Scientist: What surface does this minibinder cover on its target, a methyltransferase domain-containing protein from ants?

Target: MDIGSGPGDITKEILLPFLDSNATIIGIDIMEKMVKYANETYGDGKRLKFEVLDIQTKSLPEKYISKFDHIFSFHTLQWCNDIRQIFKNIYCMLRPGKTMLILSIGHHRMLFEPLKVIMQDVRYASYMKDKSKYTGFHDSVQPDKELKEILENIGFQVQHCSHREINSFLSAKKFVSMVISQHSFAFLEQLPHNLRIEFQSEYTRICKEIQDNEYKSKQTNDELHDDKKKKDPLNYTVLVVYAQKNVL

Starting binder: MLRRIIYRLFEQVVDYALEVFGGDEDVEELAEEVEESDDGDDDTVLDALISFIFAALFRLYFFRRRRRRRR

Structure prediction before any mutation:
Amino acid sequence: MDIGSGPGDITKEILLPFLDSNATIIGIDIMEKMVKYANETYGDGKRLKFEVLDIQTKSLPEKYISKFDHIFSFHTLQWCNDIRQIFKNIYCMLRPGKTMLILSIGHHRMLFEPLKVIMQDVRYASYMKDKSKYTGFHDSVQPDKELKEILENIGFQVQHCSHREINSFLSAKKFVSMVISQHSFAFLEQLPHNLRIEFQSEYTRICKEIQDNEYKSKQTNDELHDDKKKKDPLNYTVLVVYAQKNVL
Amino acid sequence: MLRRIIYRLFEQVVDYALEVFGGDEDVEELAEEVEESDDGDDDTVLDALISFIFAALFRLYFFRRRRRRRR
Repeated sequence: MDIGSGPGDITKEILLPFLDSNATIIGIDIMEKMVKYANETYGDGKRLKFEVLDIQTKSLPEKYISKFDHIFSFHTLQWCNDIRQIFKNIYCMLRPGKTMLILSIGHHRMLFEPLKVIMQDVRYASYMKDKSKYTGFHDSVQPDKELKEILENIGFQVQHCSHREINSFLSAKKFVSMVISQHSFAFLEQLPHNLRIEFQSEYTRICKEIQDNEYKSKQTNDELHDDKKKKDPLNYTVLVVYAQKNVL
Repeated sequence: MLRRIIYRLFEQVVDYALEVFGGDEDVEELAEEVEESDDGDDDTVLDALISFIFAALFRLYFFRRRRRRRR
């Protein structure tokens, strides 16, 4: 299974060839429009299909229980807020002794800090009602330790769980151009056109302030942020999880 | 075992990312950084592989959103 398969290109072009030639994949996404597009574009009715599923569901459909040898999630779980429910569902969907591989964003200032500011603005607050969906692991001090504990309590044998610093290869300008100008957040599709333009402008302004404060802070000789600023102003962290459902 | 899994994933990610973003200076620089780390220790190589995978997947995610909007 591929959790958060979106339009299905990563599932088709990366995961399917990564697996054995006899493997079949179900990609899941919460967005019905994404699932429809993925099935029309990449679905073949045999090896690759896409289905609508909220991985945070409290009522996991029977057809998914103990059906999967491998479960993947790439760049998806940072948008979720019920991590315990997600991994309970993954555990139920795995066959005994089978594995999951999770690659998620950890700390990311340029991604999450502008959202925290904007969600307090009355113009956007009603469109961003569930604030916990826009923080991911960003505010967790040791997200790898917290996640490992959750996984072990569910019944996973954790083979690997790490929180890794990533050197960013994107300038703030390129980052904002990719994230905001492309309407990457689902709630943006519900905004009036003028508010969507204002959101993009405000997000860009906050991202530039974050970058400028790393270079031109009044306390640039103050060591509060200097060690990280000297490396790369857009550095972020990631969570890498490889875990096995116990055999019992 | 994780290093081998991540390396195989990197091979698929690099093939697709270069297909989509071939001639993009930033994607090519990312691929070169992984090649330069190949002589490093296991943690250095794993960090380089993970860094490329995340950067490429991030770009692929937002590139897909852009294509759907483009008119």

Colleague: A largely hydrophobic stretch of strands, flanked by helices and loops, which the binder meets with its first and third helices. All structures and binding changes here come from computation, not from the lab.

Scientist: Take Met1Lys+Tyr16Trp+Phe54His. The binder's Met1 grazes the target's Tyr242, Tyr16 hydrogen-bonds to target Asp9, and Phe54 rests on target His75, Leu103, Ser104 and Val238. Would these mutations help or hurt?

Colleague: Hurt, by prediction. His54 hydrogen-bonds to the target's His75 and Tyr236 but leaves Leu103 and Val238, while Trp16 trades Asp9 for Glu13. Lost hydrophobic packing may contribute.

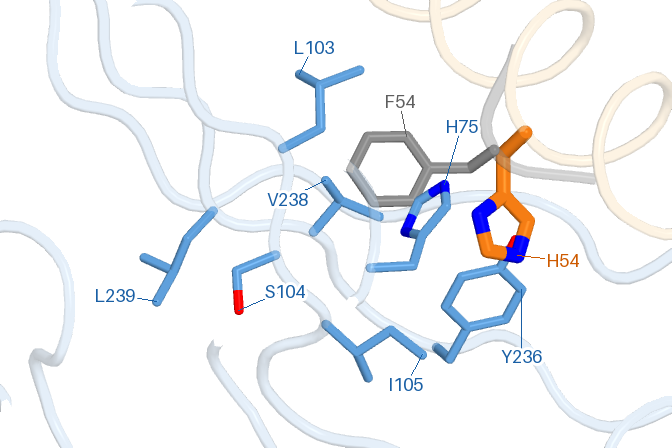
Phe54His near target His75, Leu103 and Tyr236, with the old side chain gray, the new one orange and target residues blue. In every panel, a dashed line is a polar contact in that particular model; the text counts only contacts that most of the models share.

Scientist: Binder Asp47 and Arg64 form salt bridges with target Arg164 and Asp9, Phe62 touches Met178, and Arg59 brushes it. Does Asp47Glu+Arg59Pro+Phe62Tyr+Arg64Ala improve or spoil binding?

Colleague: It is predicted to spoil it. Both salt bridges disappear, and although Pro59 meets target Met178, proline could strain the helix.

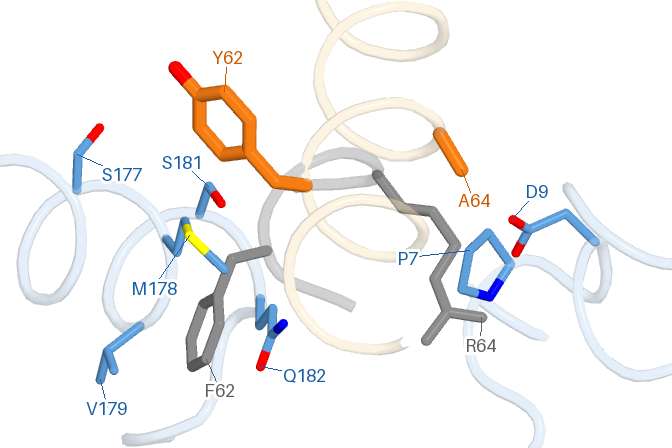
Phe62Tyr and Arg64Ala near target Asp9, Met178 and Ser181.

Scientist: Would Arg64Gly+Arg68Tyr bind any differently? Arg64 also lies against target Pro7 and Ile10, while Arg68 only skims Met34.

Colleague: Yes, more strongly in the model, so this becomes the parent sequence. Tyr68 settles on target Met34 and Tyr37, and binder Arg71 reaches Tyr37 and Glu40. These gains apparently outweigh the lost salt bridge to Asp9.

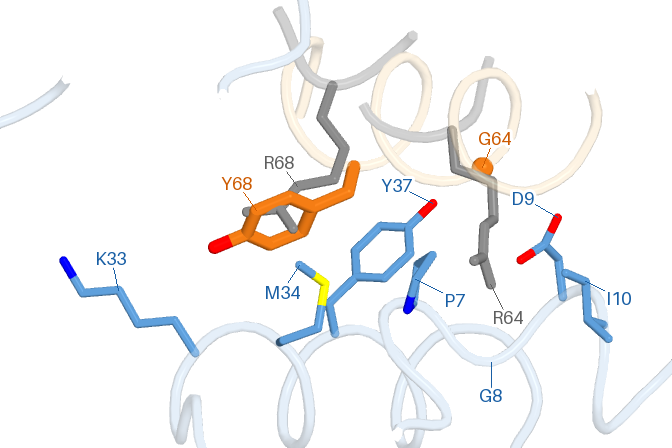
Arg68Tyr and Arg64Gly near target Asp9, Met34 and Tyr37.

Scientist: Would Ile5Thr+Phe54Glu+Arg71Tyr help or hurt? Ile5 touches target Tyr242, Phe54 sits by Leu103, and Arg71 pairs with Glu40.

Colleague: Hurt, the prediction says. Thr5 loosens its contact, and Tyr71 swaps the salt bridge for a hydrogen bond. Glu54 bonds to target His75 and Tyr236, but burying a charge there is probably costly.

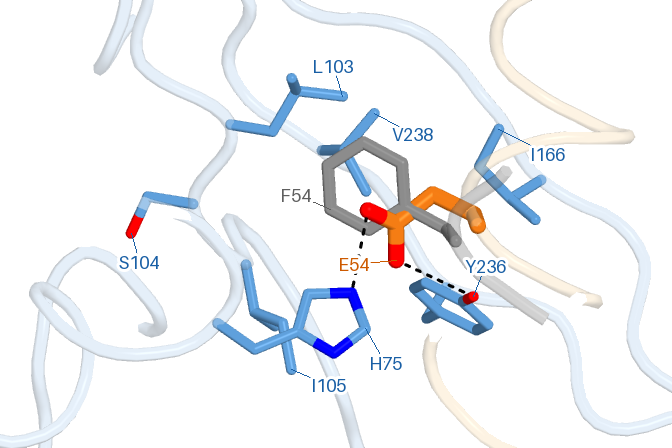
Phe54Glu near target His75, Leu103 and Tyr236.

Scientist: Does Glu29Asp+Asp43Tyr+Leu60Tyr+Arg66Asn improve or spoil things? Glu29 has no steady partner, Asp43 pairs with target Arg164, Leu60 touches Ile10, and Arg66 grazes Gln182.

Colleague: It spoils predicted binding badly, leaving no reliable bound arrangement. Removing a salt bridge or crowding target Ile10 could matter, but there are no contacts to check.

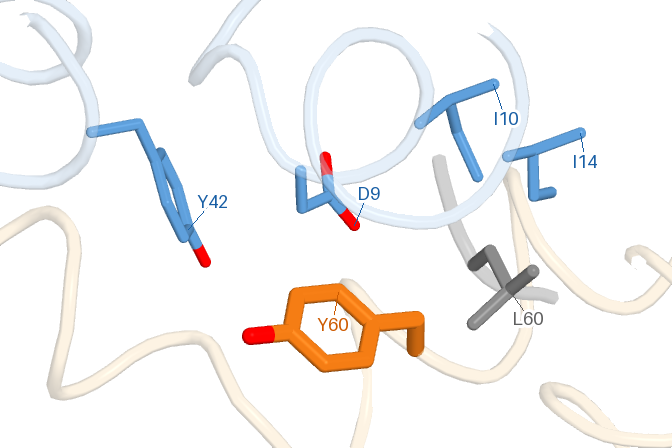
Leu60Tyr near target Asp9, Ile10 and Ile14.

Scientist: Would Arg8Lys+Arg65Lys+Arg67Glu make any difference? Arg8 bonds to target Phe18's backbone, Arg65 touches Pro7 and Met34, and Arg67 brushes Tyr37 and Tyr42.

Colleague: Essentially none is predicted. Lys8 and Lys65 still touch the target's Phe18 and Met34, respectively, so the lost bond and Pro7 contact seem dispensable. The parent sequence stays.

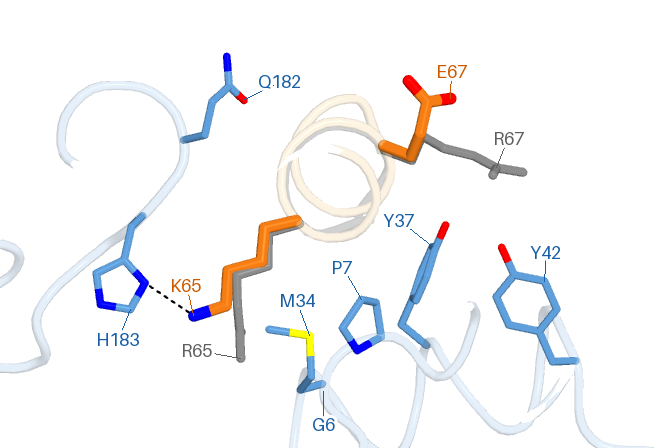
Arg65Lys and Arg67Glu near target Pro7, Met34 and Tyr37.

Scientist: Would Glu29Arg+Tyr61Lys+Arg65Tyr help or hurt? Glu29 is unengaged, Tyr61 skims target Ile10 and His75, and Arg65 lies on Pro7 and Met34.

Colleague: Help, by prediction, and all three carry forward. Arg29 meets target Phe169, Lys61 bonds to Phe74's backbone, and Tyr65 adds Ser181, Gln182 and His183. A slender lysine reaching inward and a ring covering more surface could both contribute.

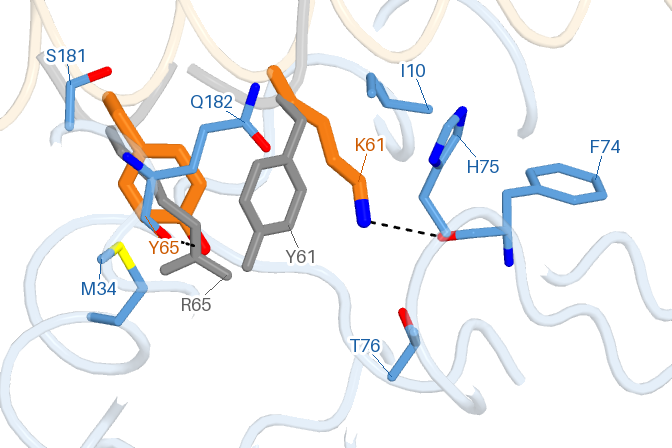
Arg65Tyr and Tyr61Lys near target Met34, Phe74 and Gln182.

Scientist: Leu9 touches target Phe18 and Phe74, Phe54 now also reaches Ile105 and Tyr236, and Leu57 touches Ile10 and Phe74. Does Leu9Phe+Phe54Val+Leu57Ile improve or spoil binding?

Colleague: The model says it spoils it. Phe9 gains contacts, but Ile57 leaves target Ile10, and Val54 misses Leu103, Ser104 and Ile105. Together with the histidine and glutamate designs, this suggests position 54 needs both bulk and hydrophobicity, though it never changes alone.

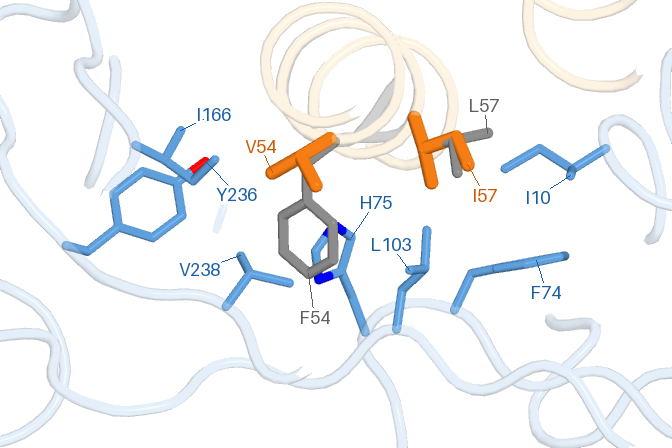
Phe54Val and Leu57Ile near target Phe74, His75 and Leu103.

Scientist: Would Arg8Lys+Asp43Glu bind differently? The old residues engage target Phe18 and Arg164, respectively.

Colleague: No, the prediction hardly moves. Lys8 keeps the backbone hydrogen bond and Glu43 keeps the salt bridge, presumably because each preserves its charge.

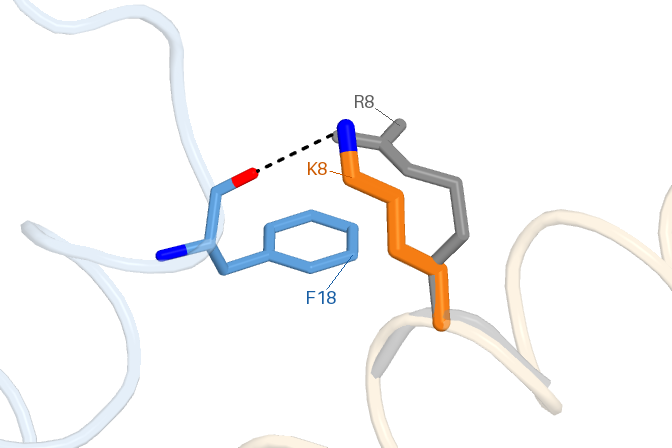
Arg8Lys beside target Phe18.

Scientist: Would Val13Thr+Asp47Gln+Ala55Glu+Leu57Met help or hurt? Val13 touches target Ile14, Asp47 pairs with Arg164, Ala55 grazes Tyr236, and Leu57 rests on Ile10 and Phe74.

Colleague: They are expected to help, giving a new parent sequence. Thr13 stays on target Ile14, Gln47 bonds to Arg164 and Glu165's backbone, Glu55 bonds to Tyr236, and Met57 adds Ile14. The longer side chains plausibly bridge gaps, though the credit can't be divided.

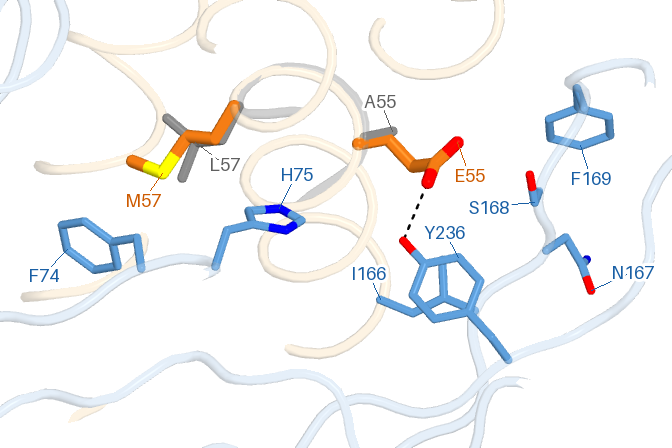
Leu57Met and Ala55Glu near target Phe74, Ile166 and Tyr236.

Scientist: Does Leu30Trp+Tyr68Ile improve or spoil it? Leu30 has no steady partner, and Tyr68 lies on target Met34 and Tyr37.

Colleague: It spoils it in the prediction. Trp30 finds no partner either, yet Ile68 adds target Pro7 and Lys33, so the contacts don't readily explain it. Perhaps a flat ring fits better there.

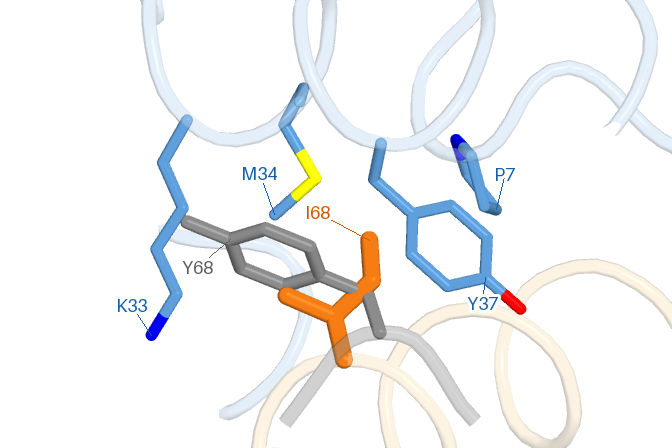
Tyr68Ile near target Lys33, Met34 and Tyr37.

Scientist: Would Leu2Arg+Tyr16Trp+Phe62Tyr bind differently? Leu2 touches target His160 and Tyr242, Tyr16 touches Glu13 and Ile14, and Phe62 touches Met178, Ser181 and Gln182.

Colleague: Yes, far more weakly, as modelled. Trp16 keeps its partners and Tyr62 loses target Gln182. Arg2 hardly makes contact, and binder Arg8, Leu9 and Gln12 each lose an interaction, suggesting that the first helix loosens.

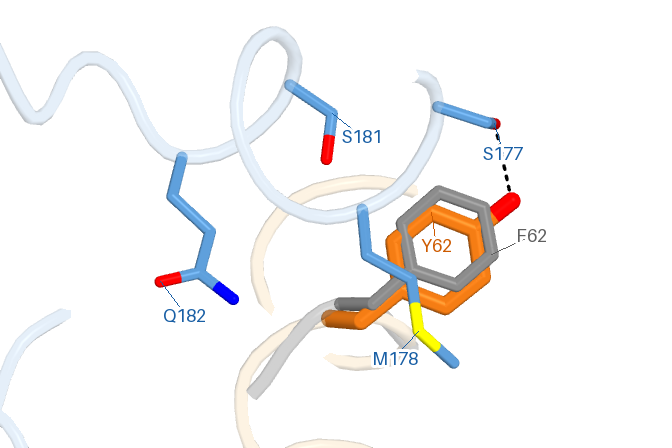
Phe62Tyr near target Met178, Ser181 and Gln182.

Scientist: Would Glu33Ala+Phe58His+Arg67Lys+Tyr68Phe help or hurt? Glu33 is unengaged, Phe58 spans target His75, Leu170, Phe175, Met178, Val179 and Gln182, Arg67 bonds to Tyr42, and Tyr68 covers Met34 and Tyr37.

Colleague: Neither, really, by prediction. His58 packs less but adds a hydrogen bond to target Gln182, and Lys67 pairs with Asp9. Phe68 keeps both partners, so tyrosine's hydroxyl looks unnecessary.

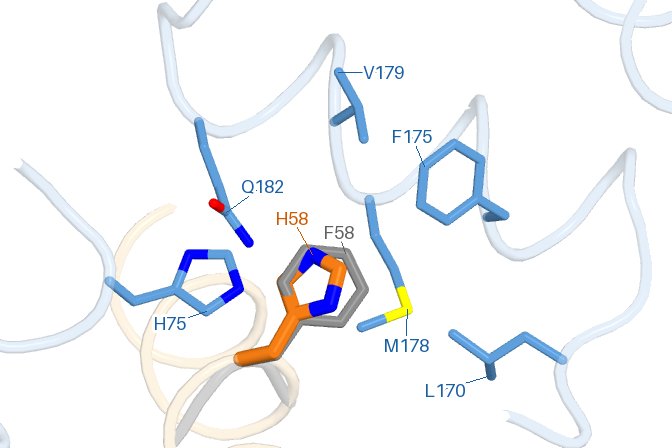
Phe58His near target His75, Phe175 and Gln182.

Scientist: Does Ile6Val+Gln47Asn+Phe58Leu+Tyr65Phe improve or spoil binding? Ile6 touches target Leu101, Gln47 holds Arg164 and Glu165, Phe58 spans His75 to Gln182, and Tyr65 lies between Met34 and His183.

Colleague: It seems to do neither in the model. Val6 loses contact and Leu58 covers less, but Asn47 still bonds to target Arg164 and Phe65 keeps most partners. Modest trimming appears tolerable here.

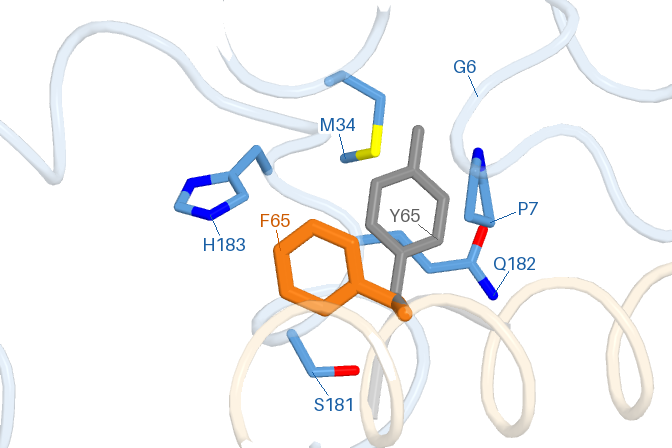
Tyr65Phe near target Met34, Gln182 and His183.

Scientist: Would Tyr16Glu+Leu30Phe+Ile53Arg+Tyr68Lys bind differently? Tyr16 touches target Glu13 and Ile14, Leu30 is unengaged, Ile53 grazes Leu103, and Tyr68 covers Met34 and Tyr37.

Colleague: Yes, much more weakly by prediction, with no trustworthy placement on the target. Glu16 might repel target Glu13, Arg53 puts a charge near hydrophobic Leu103, and position 68 loses its ring. Any could be responsible.

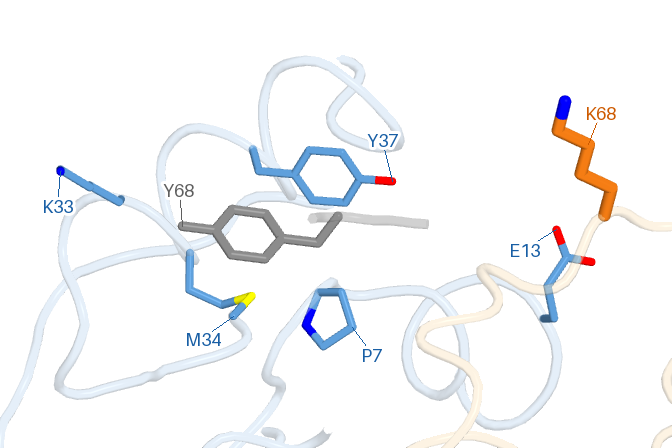
Tyr68Lys, laid onto the parent sequence's pose, near target Met34 and Tyr37.

Scientist: Would Asp26Tyr+Phe58Gly+Leu60Ile help or hurt? Asp26 brushes target Phe169 and Leu170, Phe58 has its broad contact around Met178, and Leu60 touches Ile10.

Colleague: Neither, according to the prediction. Gly58 makes only a backbone bond to target His75, while Tyr26 meets Phe169 and Asn167's backbone, and Ile60 adds Asp9. Those gains may compensate, but histidine and leucine are tolerated at 58 too, so its ring probably matters less than its contacts suggest.

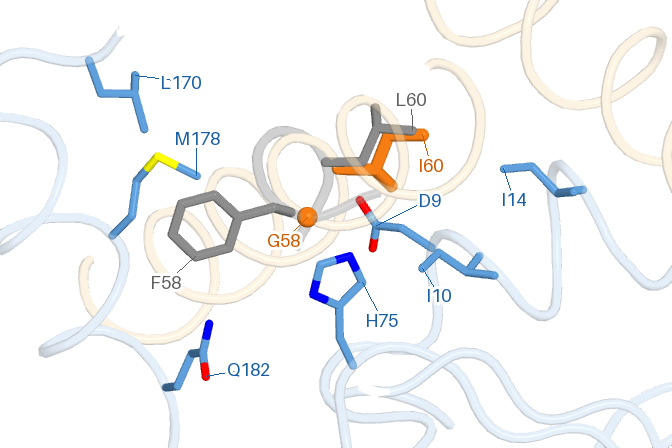
Phe58Gly and Leu60Ile near target Ile10, His75 and Met178.

Scientist: Does Ile6His+Gln47Val improve or spoil binding? Ile6 rests on target Leu101, and Gln47 bonds to Arg164 and Glu165.

Colleague: It is predicted to spoil it severely. Both new residues only graze the target, and valine's side chain cannot hydrogen-bond. Since Val6 and Asn47 are tolerated, the trouble may be polarity at 6, its absence at 47, or both.

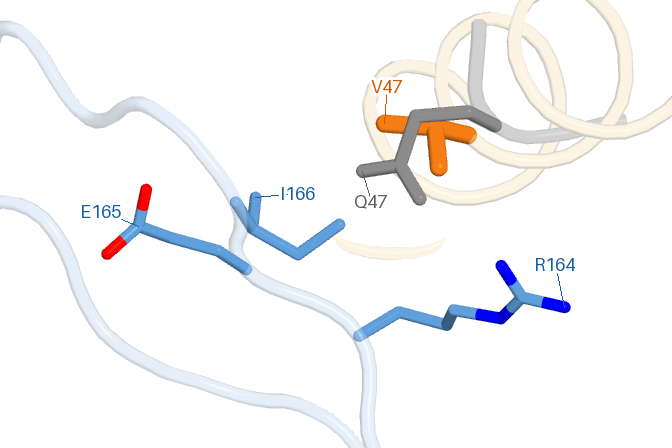
Gln47Val near target Arg164, Glu165 and Ile166.

Scientist: Which design is best overall?

Colleague: The one combining Arg64Gly+Arg68Tyr, Glu29Arg+Tyr61Lys+Arg65Tyr and Val13Thr+Asp47Gln+Ala55Glu+Leu57Met. It is predicted to bind far better than the start, with a confidently modelled interface.

Final binder: MLRRIIYRLFEQTVDYALEVFGGDEDVERLAEEVEESDDGDDDTVLQALISFIFEAMFRLKFFGYRRYRRR

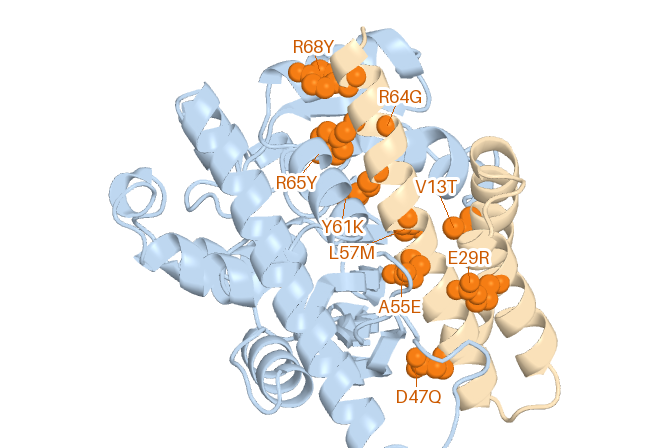
The whole final complex, with the target pale blue, the binder pale orange and side chains differing from the start as orange spheres.

Scientist: What does this target want from a binder?

Colleague: The predictions favor a hydrophobic center, with binder Phe54 against target His75, Leu103 and Val238, and Met57 against Ile10, Ile14 and Phe74. They also favor nonpolar residues at binder positions 2, 5 and 6, near target Tyr242 and Leu101, and rings at 65 and 68, around target Met34 and Tyr37.

The favored polar residues reach specific partners: binder Lys61 to target Phe74's backbone, Glu55 to Tyr236, an acid at 43 to Arg164, and an amide at 47 to the same arginine. Binder position 58 is forgiving, and 8 accepts lysine or arginine.

The predictions argue against small or polar residues at binder position 54, polar ones at the start of the first helix, valine at 47, and losing the ring at 68. Designs replacing binder Tyr16 or Phe62 also fare worse. Because the mutations always come in groups, each preference remains an inference.